# Nanobody design against an archaeal helix-turn-helix regulator

The nanobody covered a surface of β-strands and neighbouring loops and helix ends on a helix-turn-helix transcriptional regulator from Candidatus Bathyarchaeota archaeon. All structures, and every verdict on whether a substitution helped, hurt or preserved binding, were computed rather than measured.

Target sequence: MEENLKKEIVQHITKNLLDIQILRIINKQPTWGYQIKKQIEAMSGLKIRHGALYPLLQKLENKGLITSQKQQQGKRTRKMYTLTEKEKNT

Starting nanobody (VHH): QVQLVETGGGLVQPGGSLRLSCTASGFTDRYAAMTWYRQAPGKQRELVAVIAYDPSRYNYTDSVRGRFTISRDNTKNMVYLQMNSLKPEDTAVYYCNVFKNDSWGQGTQVTVSS

Predicted structure:
Amino acid sequence: MEENLKKEIVQHITKNLLDIQILRIINKQPTWGYQIKKQIEAMSGLKIRHGALYPLLQKLENKGLITSQKQQQGKRTRKMYTLTEKEKNT
Amino acid sequence: QVQLVETGGGLVQPGGSLRLSCTASGFTDRYAAMTWYRQAPGKQRELVAVIAYDPSRYNYTDSVRGRFTISRDNTKNMVYLQMNSLKPEDTAVYYCNVFKNDSWGQGTQVTVSS
Repeated sequence: MEENLKKEIVQHITKNLLDIQILRIINKQPTWGYQIKKQIEAMSGLKIRHGALYPLLQKLENKGLITSQKQQQGKRTRKMYTLTEKEKNT
Repeated sequence: QVQLVETGGGLVQPGGSLRLSCTASGFTDRYAAMTWYRQAPGKQRELVAVIAYDPSRYNYTDSVRGRFTISRDNTKNMVYLQMNSLKPEDTAVYYCNVFKNDSWGQGTQVTVSS
């Protein structure tokens, strides 16, 4: 297998696994973004950069699979994520 | 338009308990998550607890975890907040809401003082 193709296949698999894991975490309960990061890192054993995670959360929200709500706590703005009706429904 | 009515607030001693209730009506999305917020004097409104339409799925802010319990009754469109082991820092006006809704009820005052 060509090295370029291997990289593309690994990238595709990794991205799809993250989407699935994000949706599983949020489906279990409404979840803060920082908790999503921590849970994925615990499951994978690897650190996930915020630059990889948060654009993916935005993409899932733009697709209508999740929704979020901003809130302020002290100095921090945090988002809580939950599944949309589209993702939960028959 | 969503209408939100919070009840159950009051004056209580430290270590005491209160149970807040929220009636919500006028939903456009009856499957939305429901929330409790609180606002202390001079502070921003903060999220306290959230519960999904499935009542087994909920979360809390760290400062109330283990002391407060959110629950909901989907047949009555009600959400509750059981508050145990109350502390003076829990003193605030408590508001319920529906996820993504930007209007508010009057709230219910909770005061914890000795």

Residues are numbered sequentially along each chain, without an antibody numbering scheme. Each candidate was made from the reference, the best design up to that point, and compared with it.

## 1. V50I, N59I and F99M

In the binder's CDR2, Val50 lay against target Pro30 and Met80, and Asn59 hydrogen-bonded to the Pro30 backbone. Phe99 in CDR3 covered target Thr67, Ser68, Gln69, Met80 and Thr82. With V50I, N59I and F99M together, predicted affinity was lower, and the starting design remained the reference. No reliable binding pose emerged. Isoleucine cannot make asparagine's side-chain hydrogen bond, a possible cost, although the three effects could not be separated.

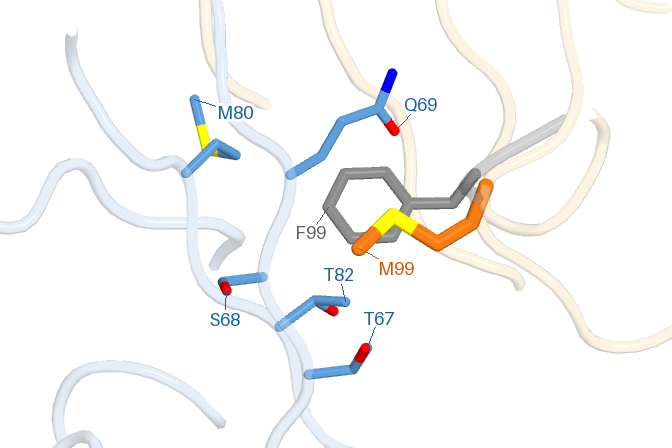
F99M laid onto the reference pose beside target Thr67, Gln69 and Met80, with the old side chain gray, the new one orange and target residues blue. In every panel, a dashed line is a polar contact in that particular model; the description keeps to bonds found in a majority of the models.

## 2. R57K

Arg57 in CDR2 rested against target Asn27 and hydrogen-bonded to it, including to its backbone. R57K was predicted to improve binding and was carried forward. Lys57 kept the backbone bond and the packing, gave up the other hydrogen bond and also reached target Lys28. A slimmer cation may fit better at this helix end, where exposed carbonyls generally favor positive charge.

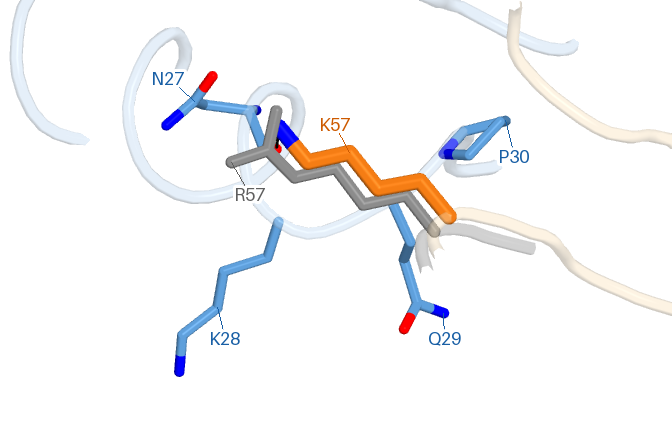
R57K beside target Asn27, Lys28, Gln29 and Pro30.

## 3. A52L

A52L enlarged a CDR2 alanine that only grazed target Pro30 and Thr82. The candidate was far inferior by the score and was dropped. It could not be placed with confidence, suggesting that there was too little room for leucine.

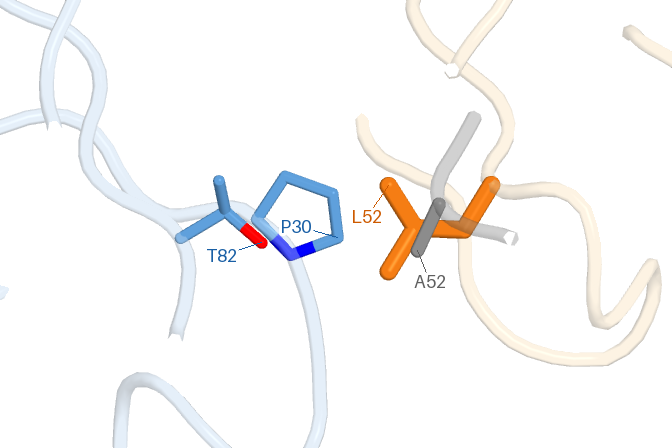
A52L near target Pro30 and Thr82.

## 4. Y31Q, N59Q and F99Y

Binder Tyr31, in CDR1, leaned on target Glu85, while Asn59 bonded to the target's Pro30 backbone and Phe99 covered its strands. Y31Q, N59Q and F99Y left predicted affinity about the same, and the reference was kept.

The pose, however, was different. Binder Gln31 had no consistent partner, and Gln59 met target Gln35. Tyr99 hydrogen-bonded to the backbones of target Ile26 and Leu83 and lay against Asn27 through Pro30 and Thr82. The tie therefore said little about how these residues suited the original pose.

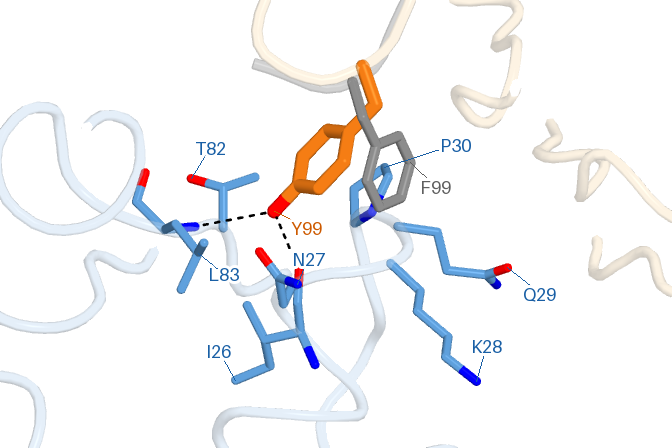
F99Y, with the old binder laid onto the new pose, among target Ile26 through Pro30, Thr82 and Leu83.

## 5. V50F, N59S and F99W

V50F and F99W enlarged two binder residues that shared target Met80, and N59S shortened the one bonded to the target's Pro30 backbone. Predicted affinity was much lower, and none was retained. The model found no dependable pose. Crowding by the larger rings and loss of the hydrogen bond were both plausible causes.

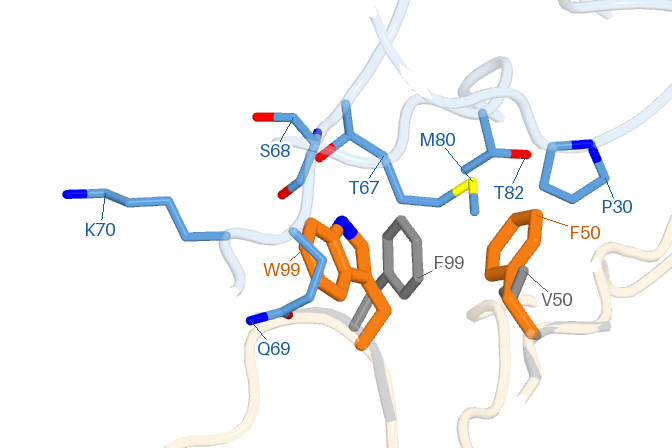
F99W and V50F laid onto the reference pose near target Pro30, Gln69, Met80 and Thr82.

## 6. K57E

Binder Lys57 donated a hydrogen bond to the backbone of target Asn27 and touched Lys28. K57E, a charge reversal, was predicted to impair binding severely, so lysine stayed. The candidate's placement was uncertain. Glutamate cannot donate that bond and was probably repelled by the carbonyl oxygens at the helix end.

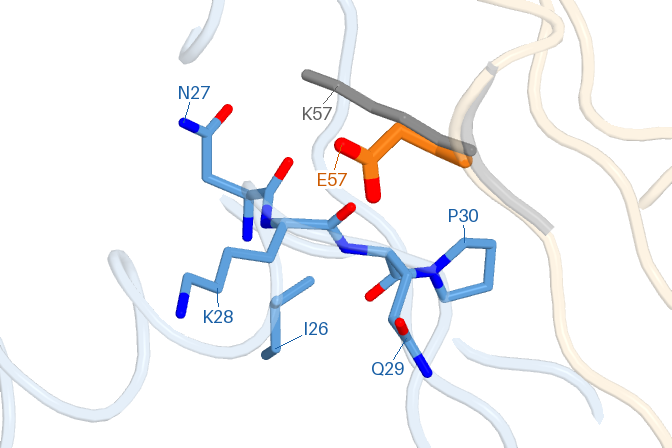
K57E laid onto the reference pose beside target Ile26 through Pro30.

## 7. K57H

K57H put a ring in place of the same binder lysine next to target Asn27. It proved far inferior by the score and was discarded. No convincing pose was found. Histidine is shorter and mostly neutral, so it likely lacked both the reach and the charge of lysine.

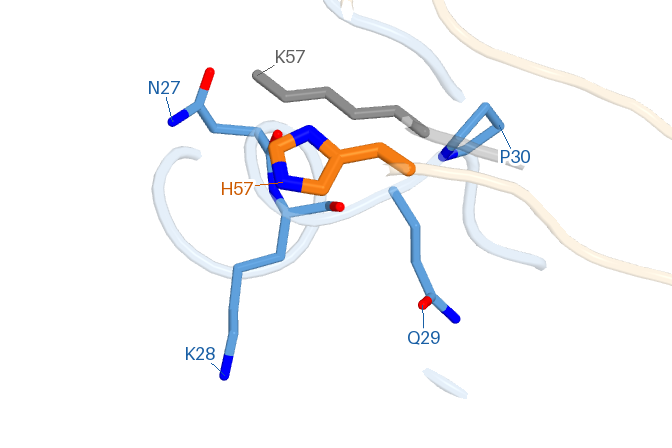
K57H near target Asn27, Lys28, Gln29 and Pro30.

## 8. N59D

N59D turned the binder amide that bonded to the backbone of target Pro30 into a carboxylate. Predicted affinity was far lower, and Asn59 was kept. The complex could not be modelled reliably. Because the two residues have nearly the same shape, the likely cause was chemical: a hydrogen-bond donor facing a carbonyl had become a negatively charged acceptor.

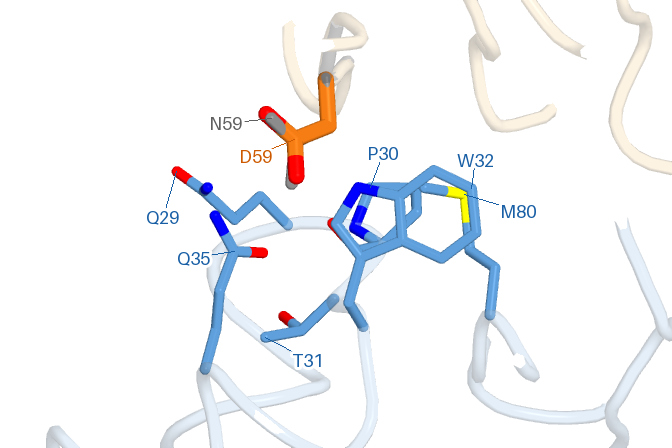
N59D near target Pro30, Thr31, Trp32 and Met80.

## 9. Y58L, N59W and V98Y

Binder Tyr58 brushed target Gln29 and Pro30, Asn59 held its backbone bond, and Val98 in CDR3 just reached target Gln69. Combining Y58L, N59W and V98Y was predicted to impair binding greatly, and the reference stood. Without a trustworthy pose, contacts could not show which substitution was responsible.

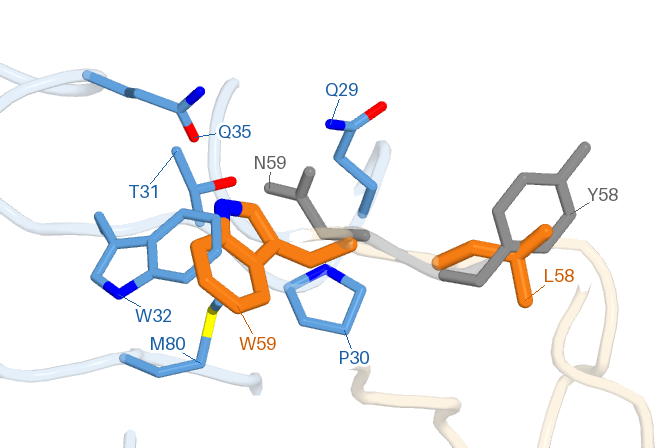
N59W and Y58L laid onto the reference pose near target Gln29, Pro30, Trp32 and Met80.

## 10. F99P

F99P removed the CDR3 aromatic ring that spanned target Thr67 through Gln69, Met80 and Thr82. Predicted affinity was higher, and this candidate became the reference.

Pro99 touched only target Thr67. Elsewhere, binder Ala33, Leu47 and Asn59 gained packing against target Thr82, Met80 and Pro30, respectively. Binder Lys57 lost contact with target Lys28, and binder Lys100 lost its salt bridge to target Glu61 and its bond to the Ser68 backbone. Proline may have stiffened CDR3 and let the neighbouring surface settle closer, outweighing those losses.

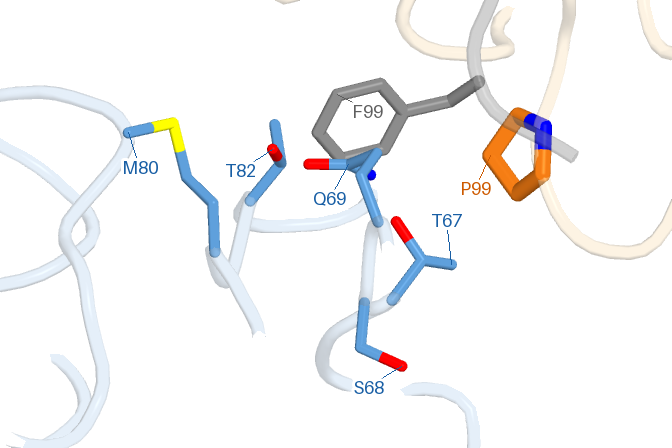
F99P beside target Thr67, Ser68, Gln69, Met80 and Thr82.

## 11. Y31K

Binder Tyr31 now made only glancing contact with target Glu85 and Asn89. Y31K was roughly equivalent by the score and was not adopted. Lys31 lay against Glu85 without forming a salt bridge, which may explain why the complementary charge brought no clear benefit.

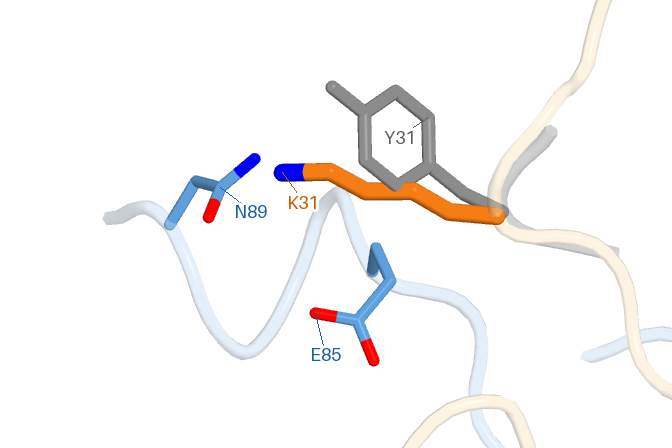
Y31K near target Glu85 and Asn89.

## 12. Y31R, A33L and T35I

In CDR1, Tyr31 skimmed target Glu85 and Asn89, Ala33 sat on target Thr82, and Thr35 lightly touched target Gln69. Y31R, A33L and T35I gave much lower predicted affinity and were rejected.

Arg31 found no stable contact, while Leu33 and Ile35 met target Thr82 and Gln69. The pose shifted: binder Asn59, Tyr60 and Asp62 gained hydrogen bonds to target Gln35, Trp32 and Tyr34, but binder Tyr53 and Pro99 came away from target Glu85 and Thr67. The added bulk may have pushed the nanobody out of its better fit.

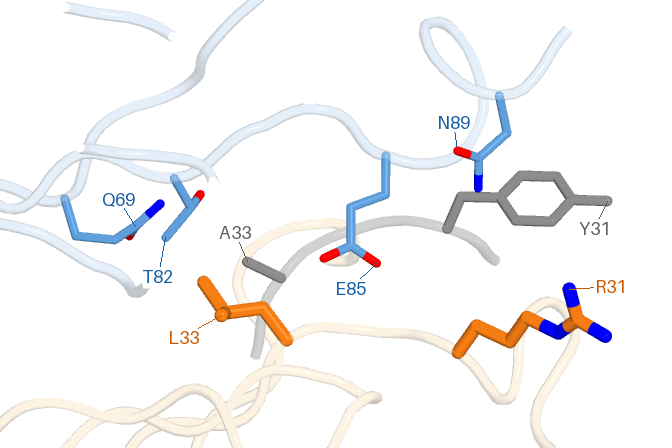
A33L and Y31R near target Gln69, Thr82, Glu85 and Asn89.

## 13. K57Y

K57Y replaced the binder lysine still bonded to the backbone of target Asn27. The substitution was predicted to impair binding sharply and was set aside. No well-defined pose resulted. Tyrosine can donate a hydrogen bond, but its rigid, neutral ring probably could not mimic a flexible amine.

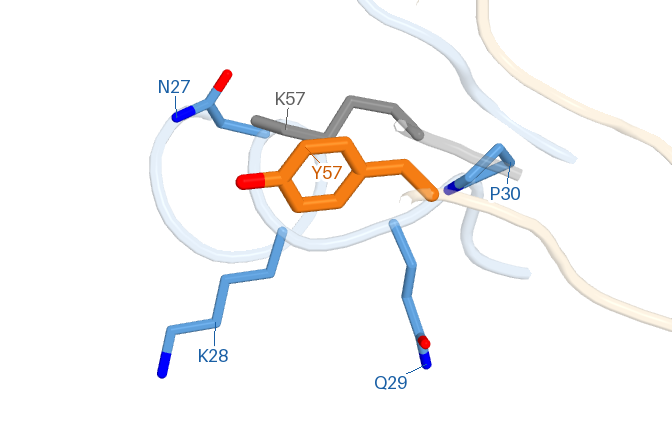
K57Y beside target Asn27 through Pro30.

## 14. A33P, Y53W and D54N

Binder Ala33 contacted target Thr82; in CDR2, Tyr53 rested on target Glu85, which Asp54 scarcely reached. The candidate with A33P, Y53W and D54N was superior by the score, and all three entered the reference.

Pro33 touched target Thr67 as well as Thr82, Trp53 stayed on Glu85, and Asn54 remained peripheral. Binder Asp29 gained a hydrogen bond to target Asn89. A firmer CDR1, a broader ring and less negative charge near Glu85 could each have helped, but none was tested alone.

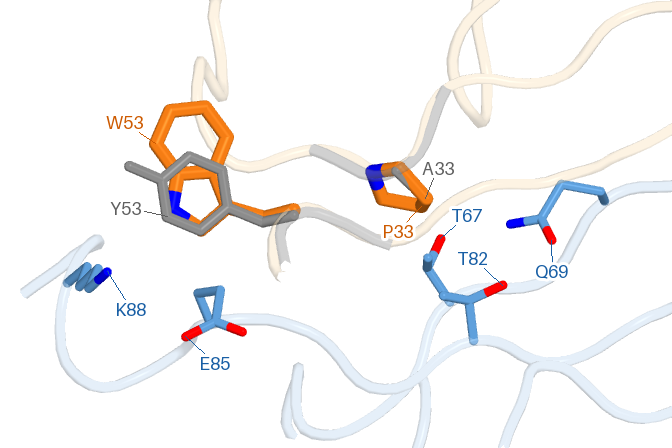
A33P and Y53W near target Thr67, Thr82, Glu85 and Lys88.

## 15. P99I

Binder Pro99 lay against target Thr67. After P99I, predicted affinity was far lower, so proline was retained. Ile99 reached target Thr67, Ser68 and Gln69, and binder Tyr37 and Lys57 gained contacts with target Gln69 and Lys28. However, Asp29, Tyr31 and Pro33 in CDR1 lost their respective contacts with target Asn89, Lys88 and Thr67. As with phenylalanine, wider contact here apparently came at the expense of fit elsewhere.

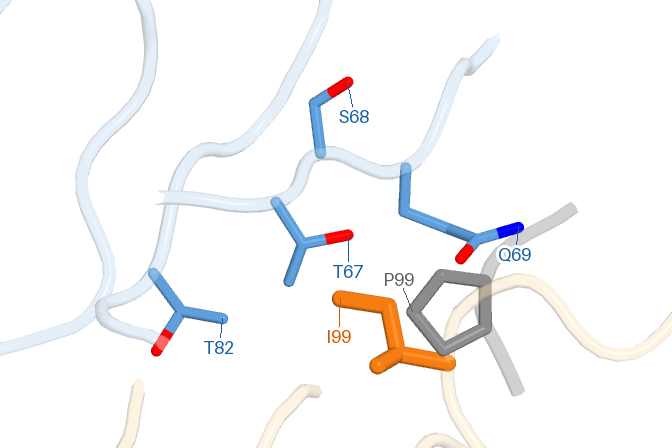
P99I beside target Thr67, Ser68, Gln69 and Thr82.

## 16. K57W

K57W introduced an indole where the binder's lysine touched target Asn27 and bonded to its backbone. The result was far inferior by the score, leaving the reference unchanged. No pose was assigned with confidence. Tryptophan's bulk and lack of charge likely suited this helix end poorly.

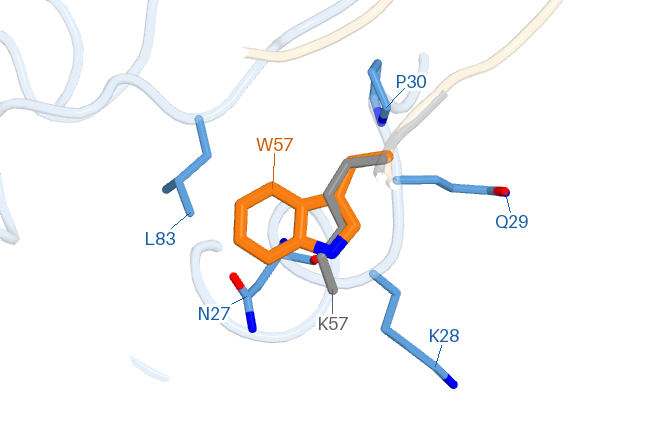
K57W near target Asn27 through Pro30 and Leu83.

## 17. Y31E, P33T and P99K

Binder Tyr31 lay on target Glu85 and Lys88, Pro33 on target Thr67 and Thr82, and Pro99 on that same Thr67. Together, Y31E, P33T and P99K were predicted to impair binding heavily and were not kept.

Glu31 had no lasting contact, Thr33 kept only target Thr82, and binder Leu47 lost its backbone bond to target Gln71. Lys99 formed a salt bridge with target Glu61 and hydrogen bonds with Ser68. These did not compensate, perhaps because removing both prolines loosened the loops.

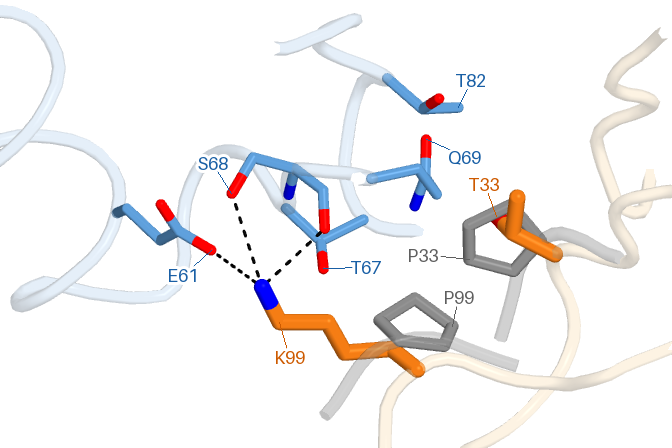
P99K and P33T near target Glu61, Thr67, Ser68 and Thr82.

## 18. T35H, W53K and Y58Q

Binder Trp53 rested on target Glu85, while binder Thr35 grazed target Gln69 and binder Tyr58 grazed target Gln29 and Pro30. With T35H, W53K and Y58Q, predicted affinity was much lower, and the reference held. The pose was too uncertain for contacts to explain the loss.

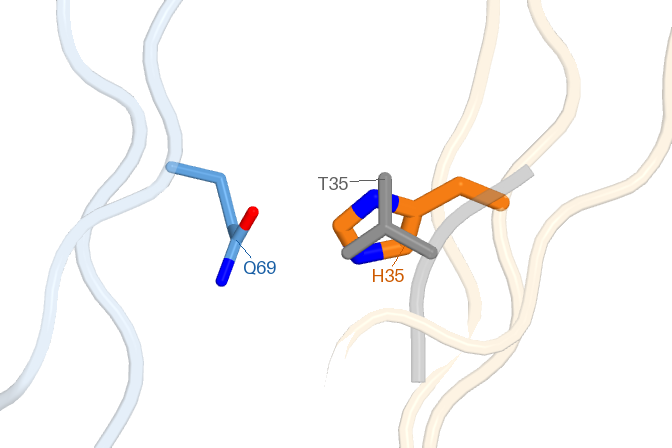
T35H beside target Gln69.

## The resulting design

Candidate 14 was the best overall, carrying A33P, Y53W, D54N, R57K and F99P. Its predicted affinity was far higher than that of the starting nanobody, and its interface was modelled with moderate confidence.

Final sequence: QVQLVETGGGLVQPGGSLRLSCTASGFTDRYAPMTWYRQAPGKQRELVAVIAWNPSKYNYTDSVRGRFTISRDNTKNMVYLQMNSLKPEDTAVYYCNVPKNDSWGQGTQVTVSS

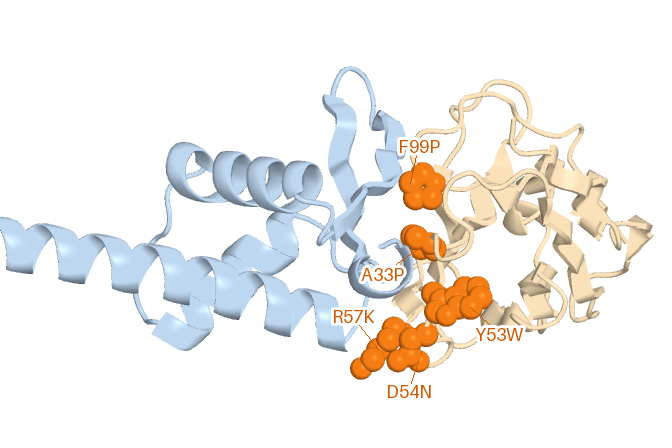
The final complex, with the target pale blue, the binder pale orange and the side chains that differ from the start as orange spheres.

## What this target wants from a binder

The predictions favored two CDR2 hydrogen-bond donors facing the target's backbone: a slender, positive Lys57 at target Asn27 and a neutral Asn59 at target Pro30. Arginine at 57 made the same bond but was inferior by the score.

Over target Thr67 and Thr82, they favored compact, rigid residues, Pro99 and Pro33, although only Pro99 was tested alone. Binder Val50 and framework Leu47 supplied hydrophobic packing around target Met80, and framework Gln44 met target Gln72. Binder Trp53 and Tyr31 covered target Glu85, with position 31 also tolerating lysine, and binder Asp29 bonded to target Asn89.

The predictions argued against acidic or aromatic residues at binder position 57, aspartate at 59, leucine at 52 and isoleucine at 99. Overall, they favored a close fit across the whole binding face over extra contacts from any one side chain.